Scientist: The target is a palmitoyl-protein hydrolase from a bilaterian animal, and the binder is an antibody Fv.

Target sequence: MLPVVIFLHGLGDTGHSWADALSSIRLPYVKYICPHAPRIPVTLNMKMVMPSWFDLMGLSPDAPEDENGIKKAAENIKAVIDHEVKNGIPANRIILAGFSQGGALSLYTALTCSHQLAGIVALSCWLPLHRTFPQAASNGVNKDIAILQCHGEMDPMIPVRFGALTAEKLKGVVNPSRIQFRTYPRMMHNSCPQEMMAVKDFIEKVLPRI

Starting design: VH: QVQLQQSGAELVRPGTSVKISCKASGYLFALHIMGWVKQRPGHGLEWIGDILPYRSVTNYNEKFKGKATLTADTSSSTAYMQLSSLTSEDSAVYFCATAKLPNMYWGQGTTLTVSS VL: DIQMTQSSSSFSVSLGDRTTITCKASEDIDDHIAWFQQKPGNAPRLLISGASTLKTGVPSRFSGSGSGKDYTLSITSLQTEDVATYYCQQLYGPTKTFGGGTKLEIK

The predicted pose of the binder on its target:
Amino acid sequence: MLPVVIFLHGLGDTGHSWADALSSIRLPYVKYICPHAPRIPVTLNMKMVMPSWFDLMGLSPDAPEDENGIKKAAENIKAVIDHEVKNGIPANRIILAGFSQGGALSLYTALTCSHQLAGIVALSCWLPLHRTFPQAASNGVNKDIAILQCHGEMDPMIPVRFGALTAEKLKGVVNPSRIQFRTYPRMMHNSCPQEMMAVKDFIEKVLPRI
Amino acid sequence: QVQLQQSGAELVRPGTSVKISCKASGYLFALHIMGWVKQRPGHGLEWIGDILPYRSVTNYNEKFKGKATLTADTSSSTAYMQLSSLTSEDSAVYFCATAKLPNMYWGQGTTLTVSS
Amino acid sequence: DIQMTQSSSSFSVSLGDRTTITCKASEDIDDHIAWFQQKPGNAPRLLISGASTLKTGVPSRFSGSGSGKDYTLSITSLQTEDVATYYCQQLYGPTKTFGGGTKLEIK
């Protein structure tokens, strides 16, 4: 059975939108799964209904978070992981990855789930419900998991400082030697070739061909 | 304060294209949906489409697919609407509008006149 | 695409009267509706969001109600400055369609 990368897209997007970026770094021995977020009301856009994993009231550190929505979305992603495991893929051959809101959900899900995953790829995102850690991860099994965080230094939506604060918080949740935090000087809230190469290298290292 | 400043009035010939701009200030442009609305003289409001700028995720009214193309430049906080293959039916005032909690903010409107 | 139908294109009403404007969606939009006022030569003004949430600065004589497919905008004690065209817009689907508009005129 092929190892798996599950990639979670950002607000308003679909599972198809990252296809070009992922195809540029595709490994032929890896299966890629890009789920679609449900359509829900998003408060910061006047409750317009759009693809979103959980509600967003704002992106500032002071903004309230949709705790129930984040937990529900995490359970839905755990069900995707459970499905792959039941189909014969070892949990330690699964990477959970995402961009922006999807990256946030990837971090939360991996740190709170009962499956020992291969790694986390967290792109241009934050640790949701950060004040509940390390306690939220106390029943988790991913305290030694490899994490690649990437962030644009010119990101106007999620300042790189929030990525840095997330990296610091994660040092108290997982083995700090397993965390990579990379920044890209001219990148905004998007991707760049150097970031995608770092993601490819991480996937190769964490999911070696066997 | 949230402001949306649209480009000025356009007088153009049939069969040509035009690009209307909407420059945003006072909020996180990339995060909020920017919509475009048509209003012909004596007619109601028609939703053309919208864009979520940070990923350029667009939604179009079926009537305007092929007619309107929405883009955004997050570095300049400017949204654009291009209208192609212009006819007299495209003569209207065009508004940009953004949903920014707790309200919705509108540009001043751009008058387009398509005349032989 | 979700269609929004406003039942009348125009009303003539007396000052001080209560007036209602209705809007019907082609499918359940779960209160994801906004109401706008527009006067000639101006951009629309948001009055109500979420079917019933009155926006700051909008007079309390305006209110919204309804659910499912059927929504109303009410104006109590009509004033001269309320002479305008009123639109509903659904914010539920990816295509955020407007109703056809209802013009209020004074008798």

Where does the antibody sit?

Colleague: Mostly on loops around L11, L44 and M157, and on a neighbouring strand carrying M48 and V49. Target residues have no prefix, while H: and L: mark the antibody's heavy and light chains, each numbered sequentially. Every structure and binding outcome here comes from computation, not from experiment.

Scientist: The first trial is H:Y54→S, in CDR-H2. The tyrosine packs against L11, M157 and H189 and hydrogen-bonds to the L11 backbone. What happens?

Colleague: Predicted affinity is much lower. Serine touches only M157, probably because it is too short to fill the space or reach that backbone.

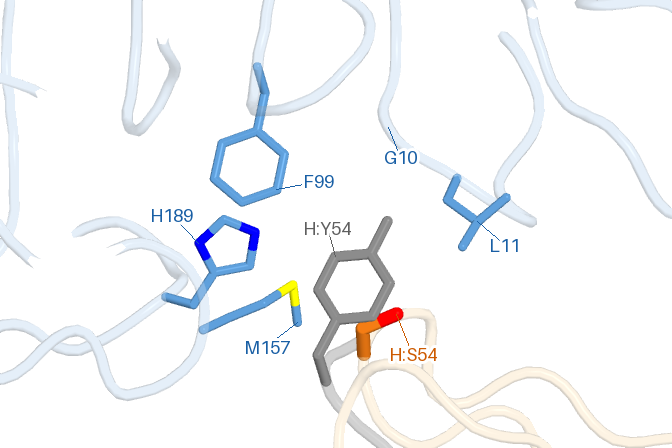
H:Y54→S near L11, M157 and H189, with the old side chain gray, the new one orange and target residues blue. Dashes in these pictures mark polar contacts in a single prediction; the description keeps to bonds found in a majority of the models.

Scientist: What about L:P94→W, in CDR-L3, where proline only grazes R39?

Colleague: Predicted affinity is lower than for the starting design. Tryptophan lies against R39 and P51, so the added contacts don't explain the loss. Proline's rigidity may help shape the loop.

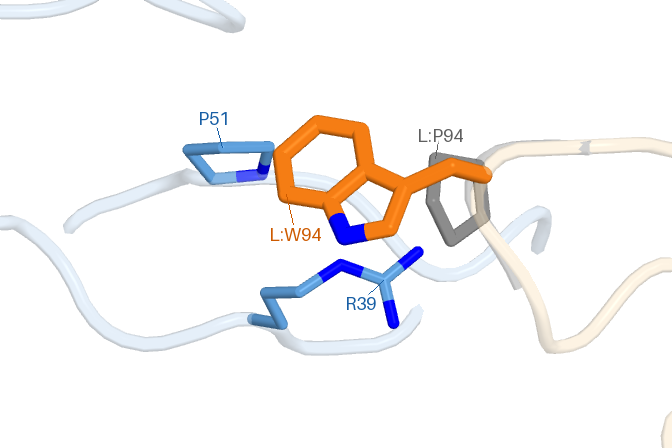
L:P94→W beside R39 and P51.

Scientist: In CDR-H3, the asparagine at position 103 just brushes M46. How does H:N103→H fare?

Colleague: There is little change in predicted affinity. Histidine is equally distant from real contact, so the starting design stays.

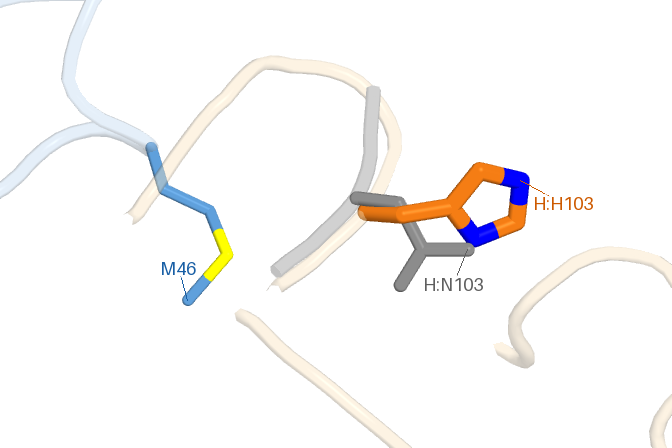
H:N103→H beside M46.

Scientist: Suppose H:Y54→H puts another ring against L11, M157 and H189.

Colleague: That gives a much lower predicted affinity. Histidine keeps the backbone hydrogen bond and the M157 contact but no longer packs against L11 or H189. The bond alone seems insufficient.

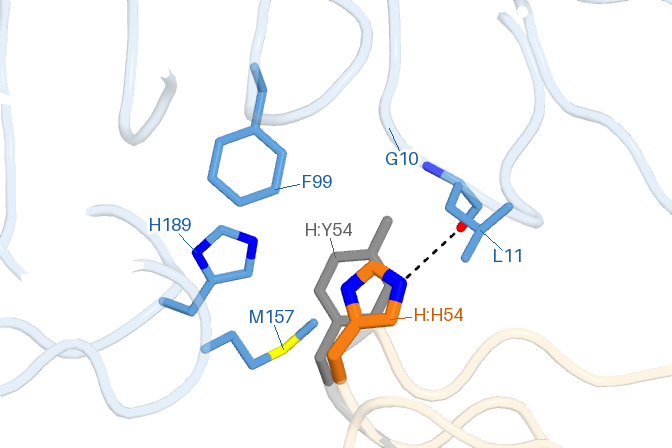
H:Y54→H near L11, M157 and H189.

Scientist: And H:L28→K, in CDR-H1? The leucine hardly reaches P156.

Colleague: Predicted affinity is about the same. Lysine hydrogen-bonds to the P156 backbone, but at the rim of the interface such a bond may be worth little more than one to water.

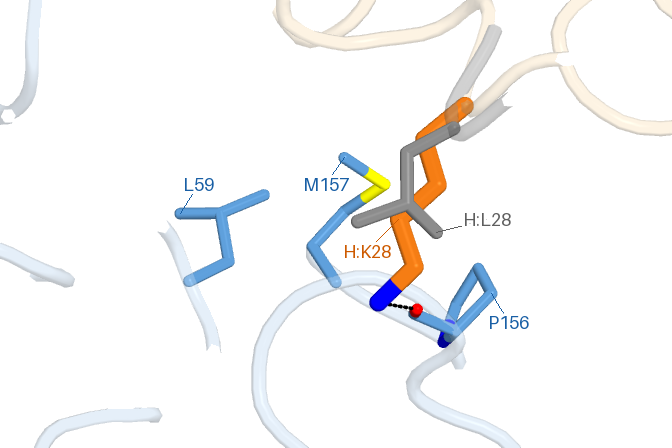
H:L28→K near L59, P156 and M157.

Scientist: L:H32, in CDR-L1, rests on P41 and V49 and hydrogen-bonds to the K47 backbone. What does L:H32→D do?

Colleague: It leaves predicted affinity far lower. Aspartate forms a salt bridge with K47 but gives up the ring's contacts. The pose shifts, and CDR-H1 loses contacts with L44 and M157. The ring probably helps seat the whole antibody.

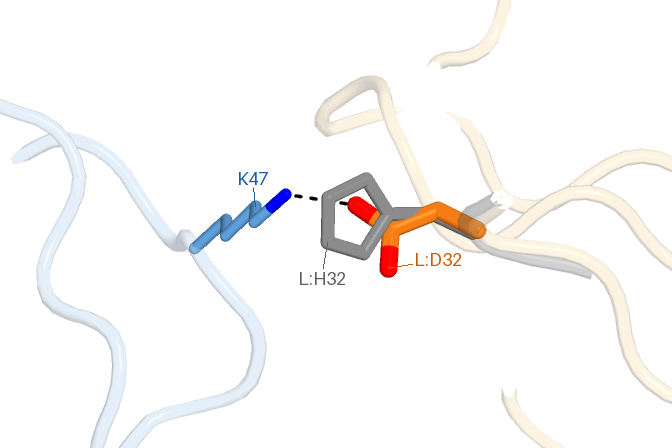
L:H32→D beside K47, with the old binder laid onto the new pose.

Scientist: Now two swaps together in CDR-H3, H:A99→P and H:L101→Y. The alanine sits against N45, M46 and M48, and the leucine against T43.

Colleague: Predicted affinity is higher, making this the best design so far, and both swaps carry forward. Proline keeps alanine's contacts. Tyrosine spreads over T43, L44 and M46, and its backbone hydrogen-bonds to that of L44. Broader coverage or a stiffer loop could be responsible, but neither swap is tested alone.

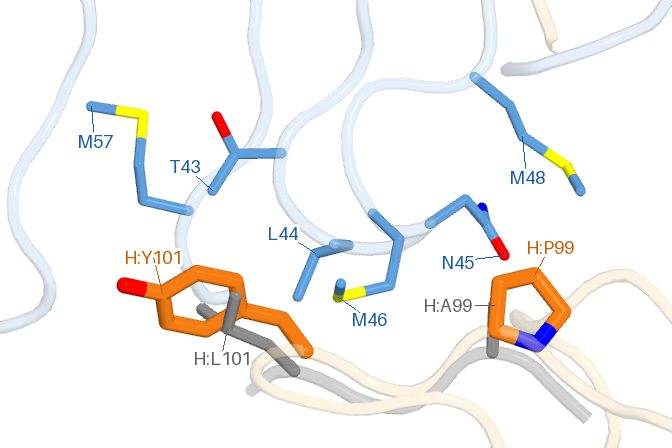
H:A99→P and H:L101→Y with T43, L44, N45, M46 and M48.

Scientist: In that design H:Y54 also touches F99, alongside its earlier contacts. What if H:Y54→F removes just the hydroxyl?

Colleague: Predicted affinity ends up much lower than for the best design so far. Phenylalanine still packs against L11, F99, M157 and H189 but cannot bond to the L11 backbone. Taken with histidine, this suggests the site needs both the full ring and the hydrogen bond.

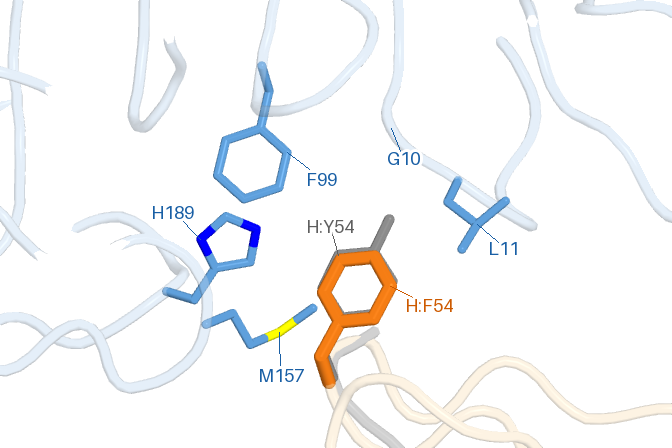
H:Y54→F near L11, F99, M157 and H189.

Scientist: H:L28 now lightly brushes L59, P156 and M157. How about H:L28→Y?

Colleague: This one has lower predicted affinity. Tyrosine settles against P156, which doesn't account for the drop. Perhaps this edge accommodates a flexible chain like lysine more easily than a rigid ring.

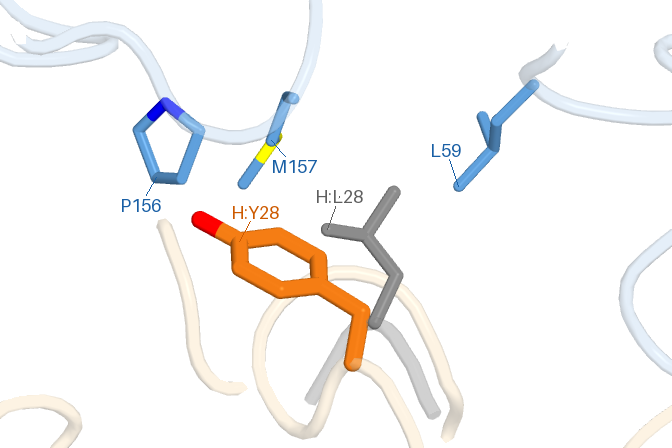
H:L28→Y near L59, P156 and M157.

Scientist: Take H:I33→F with H:Y54→F. The isoleucine, in CDR-H1, contacts N45, M48 and M50, with a backbone hydrogen bond to N45. The tyrosine has its L11 bond and surrounding packing.

Colleague: Together they make predicted affinity far lower. H:F33 keeps the backbone bond but stops packing on N45, while H:F54 loses both its bond and its packing with L11 and touches G10. H:Y54→F is already very costly alone, so the share due to H:I33→F is unclear.

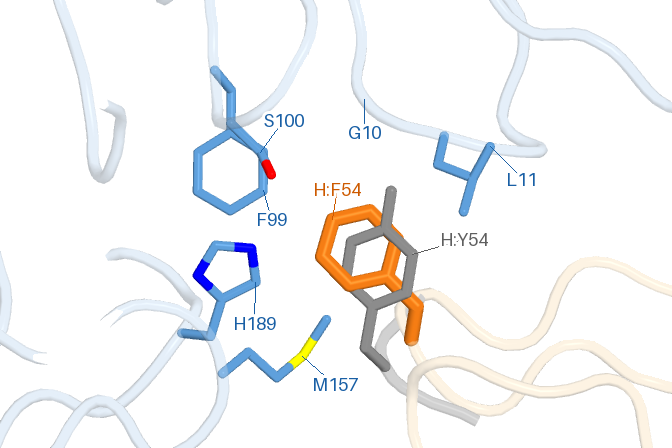
H:Y54→F, one of the paired swaps, near G10, L11, F99, M157 and H189.

Scientist: H:R55, in CDR-H2, makes a salt bridge with D13 and leans on W18. What comes of H:R55→S?

Colleague: Predicted affinity is essentially unchanged, and arginine stays. Serine scarcely touches D13, while hydrogen bonds appear from H:H32 to N45 and from the L:G93 backbone to R39. Either these compensate or the salt bridge contributes little.

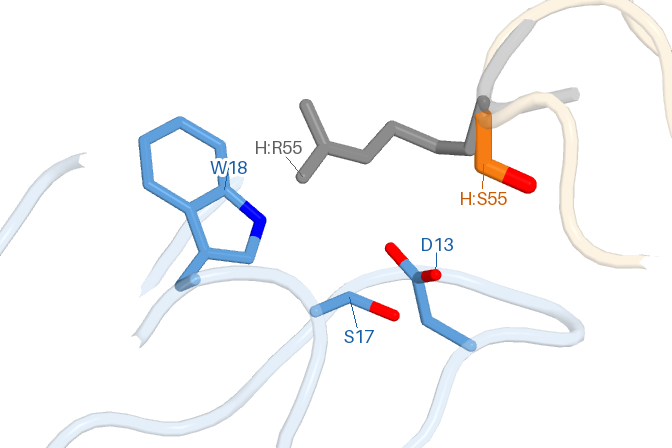
H:R55→S near D13, S17 and W18.

Scientist: Nearby, H:V57 lies against G12 and D13. What does the extra carbon of H:V57→I do?

Colleague: It brings higher predicted affinity, and isoleucine joins the best design so far. The partners are still G12 and D13. Glycine leaves its backbone uncovered, and the longer side chain may fit that surface more snugly.

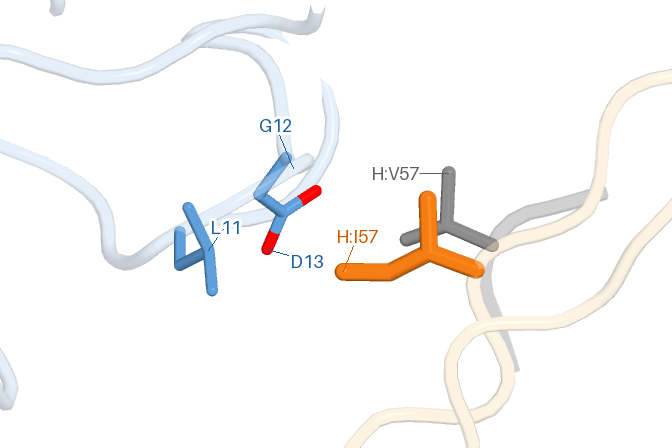
H:V57→I beside L11, G12 and D13.

Scientist: Next is H:R55→M. Here the arginine pairs with D13 and packs against W18 and F99.

Colleague: Predicted affinity comes out lower. Methionine makes only glancing contact with D13 and W18, and L:K96 loses a hydrogen bond to the V49 backbone. Since serine was tolerated, the missing salt bridge is unlikely to be the whole reason. A long greasy chain without good packing may suit this spot poorly.

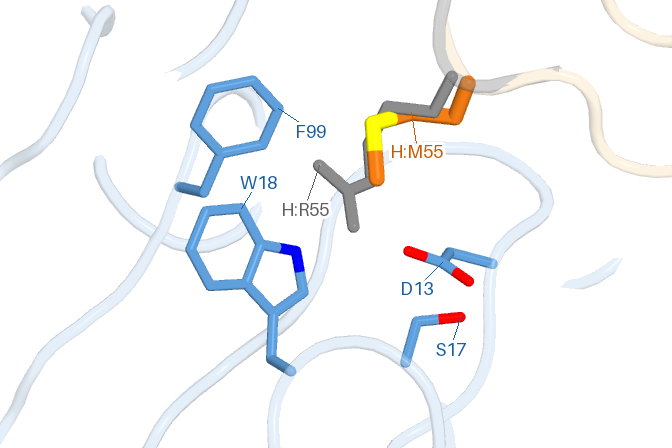
H:R55→M near D13, S17, W18 and F99.

Scientist: What if H:I57→E replaces the isoleucine lying on G12 and D13?

Colleague: Then predicted affinity is much lower. Glutamate hydrogen-bonds to S17 but brings a negative charge close to D13, and the L:K96 bond to V49 disappears here too. Repulsion and lost packing probably outweigh the new bond.

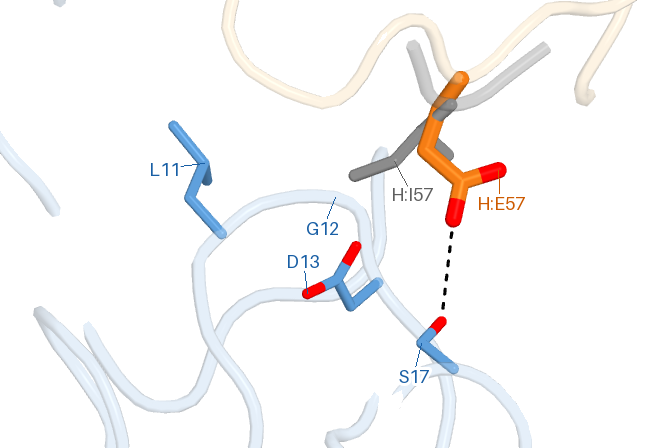
H:I57→E near G12, D13 and S17.

Scientist: H:A30, in CDR-H1, touches M157. How does H:A30→M compare?

Colleague: Predicted affinity stays roughly level, so alanine remains. Methionine reaches P156 as well as M157, and H:H32 gains a bond to N45, but H:Y101 loses contact with T43. These changes may cancel.

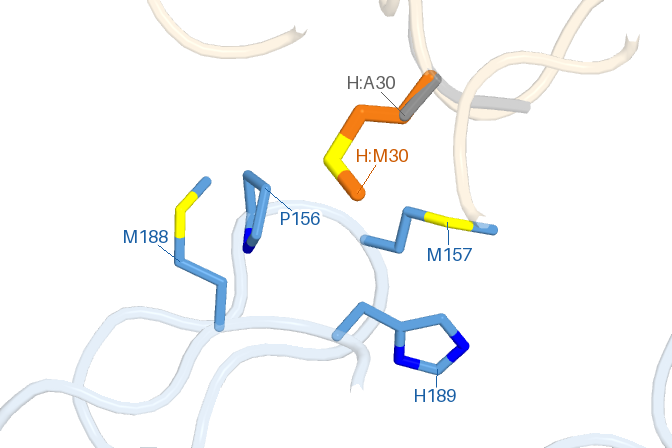
H:A30→M near P156, M157, M188 and H189.

Scientist: And H:P102→E, in CDR-H3? The proline only skims M46.

Colleague: The result is higher predicted affinity, and the swap is kept. Glutamate itself hardly touches M46, but its neighbours rearrange. H:P99 and H:Y101 stop packing on M46, H:M104 and the framework residue L:L46 take over, and H:Y101 gains a backbone-to-backbone hydrogen bond with it. Removing proline plausibly frees the loop to settle differently.

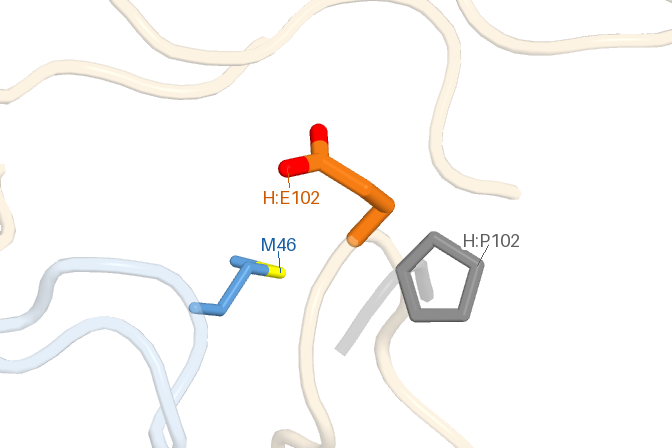
H:P102→E beside M46.

Scientist: Which design is best overall?

Colleague: That last one, carrying H:V57→I, H:A99→P, H:L101→Y and H:P102→E. Its predicted affinity is much higher than the starting design's, and its interface is modelled with confidence.

Final design: VH: QVQLQQSGAELVRPGTSVKISCKASGYLFALHIMGWVKQRPGHGLEWIGDILPYRSITNYNEKFKGKATLTADTSSSTAYMQLSSLTSEDSAVYFCATPKYENMYWGQGTTLTVSS VL: DIQMTQSSSSFSVSLGDRTTITCKASEDIDDHIAWFQQKPGNAPRLLISGASTLKTGVPSRFSGSGSGKDYTLSITSLQTEDVATYYCQQLYGPTKTFGGGTKLEIK

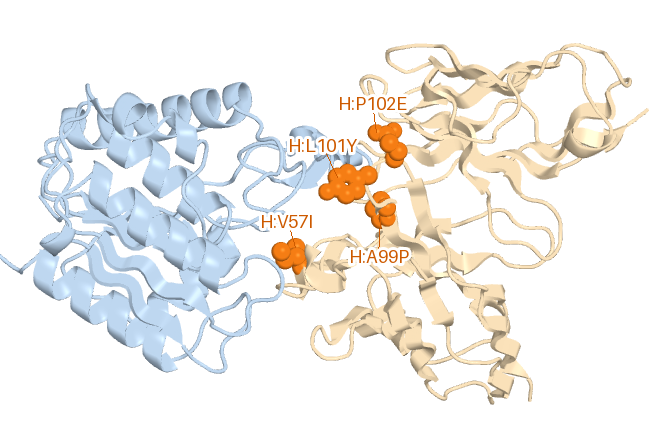
The final complex, with the target pale blue, the binder pale orange and side chains that differ from the start as orange spheres.

Scientist: So what does this target want from a binder?

Colleague: The predictions favor tyrosine at H:54, packed among L11, F99, M157 and H189 and bonded to the L11 backbone. They favor isoleucine at H:57 over G12 and D13, and histidine at L:32 against P41 and V49. Along T43 to M48, they prefer a CDR-H3 with proline at H:99, tyrosine at H:101 and glutamate in place of proline at H:102. Hydrophobic packing from H:L31, H:I33 and L:L91, with backbone hydrogen bonds from the latter two, supports the modelled interface, though none is tested alone.

They disfavor negative charge at H:57 or L:32, large rings at H:28 or L:94, and methionine at H:55, where arginine or serine will do. An added contact or salt bridge is no guarantee of higher predicted affinity, especially when it costs existing packing.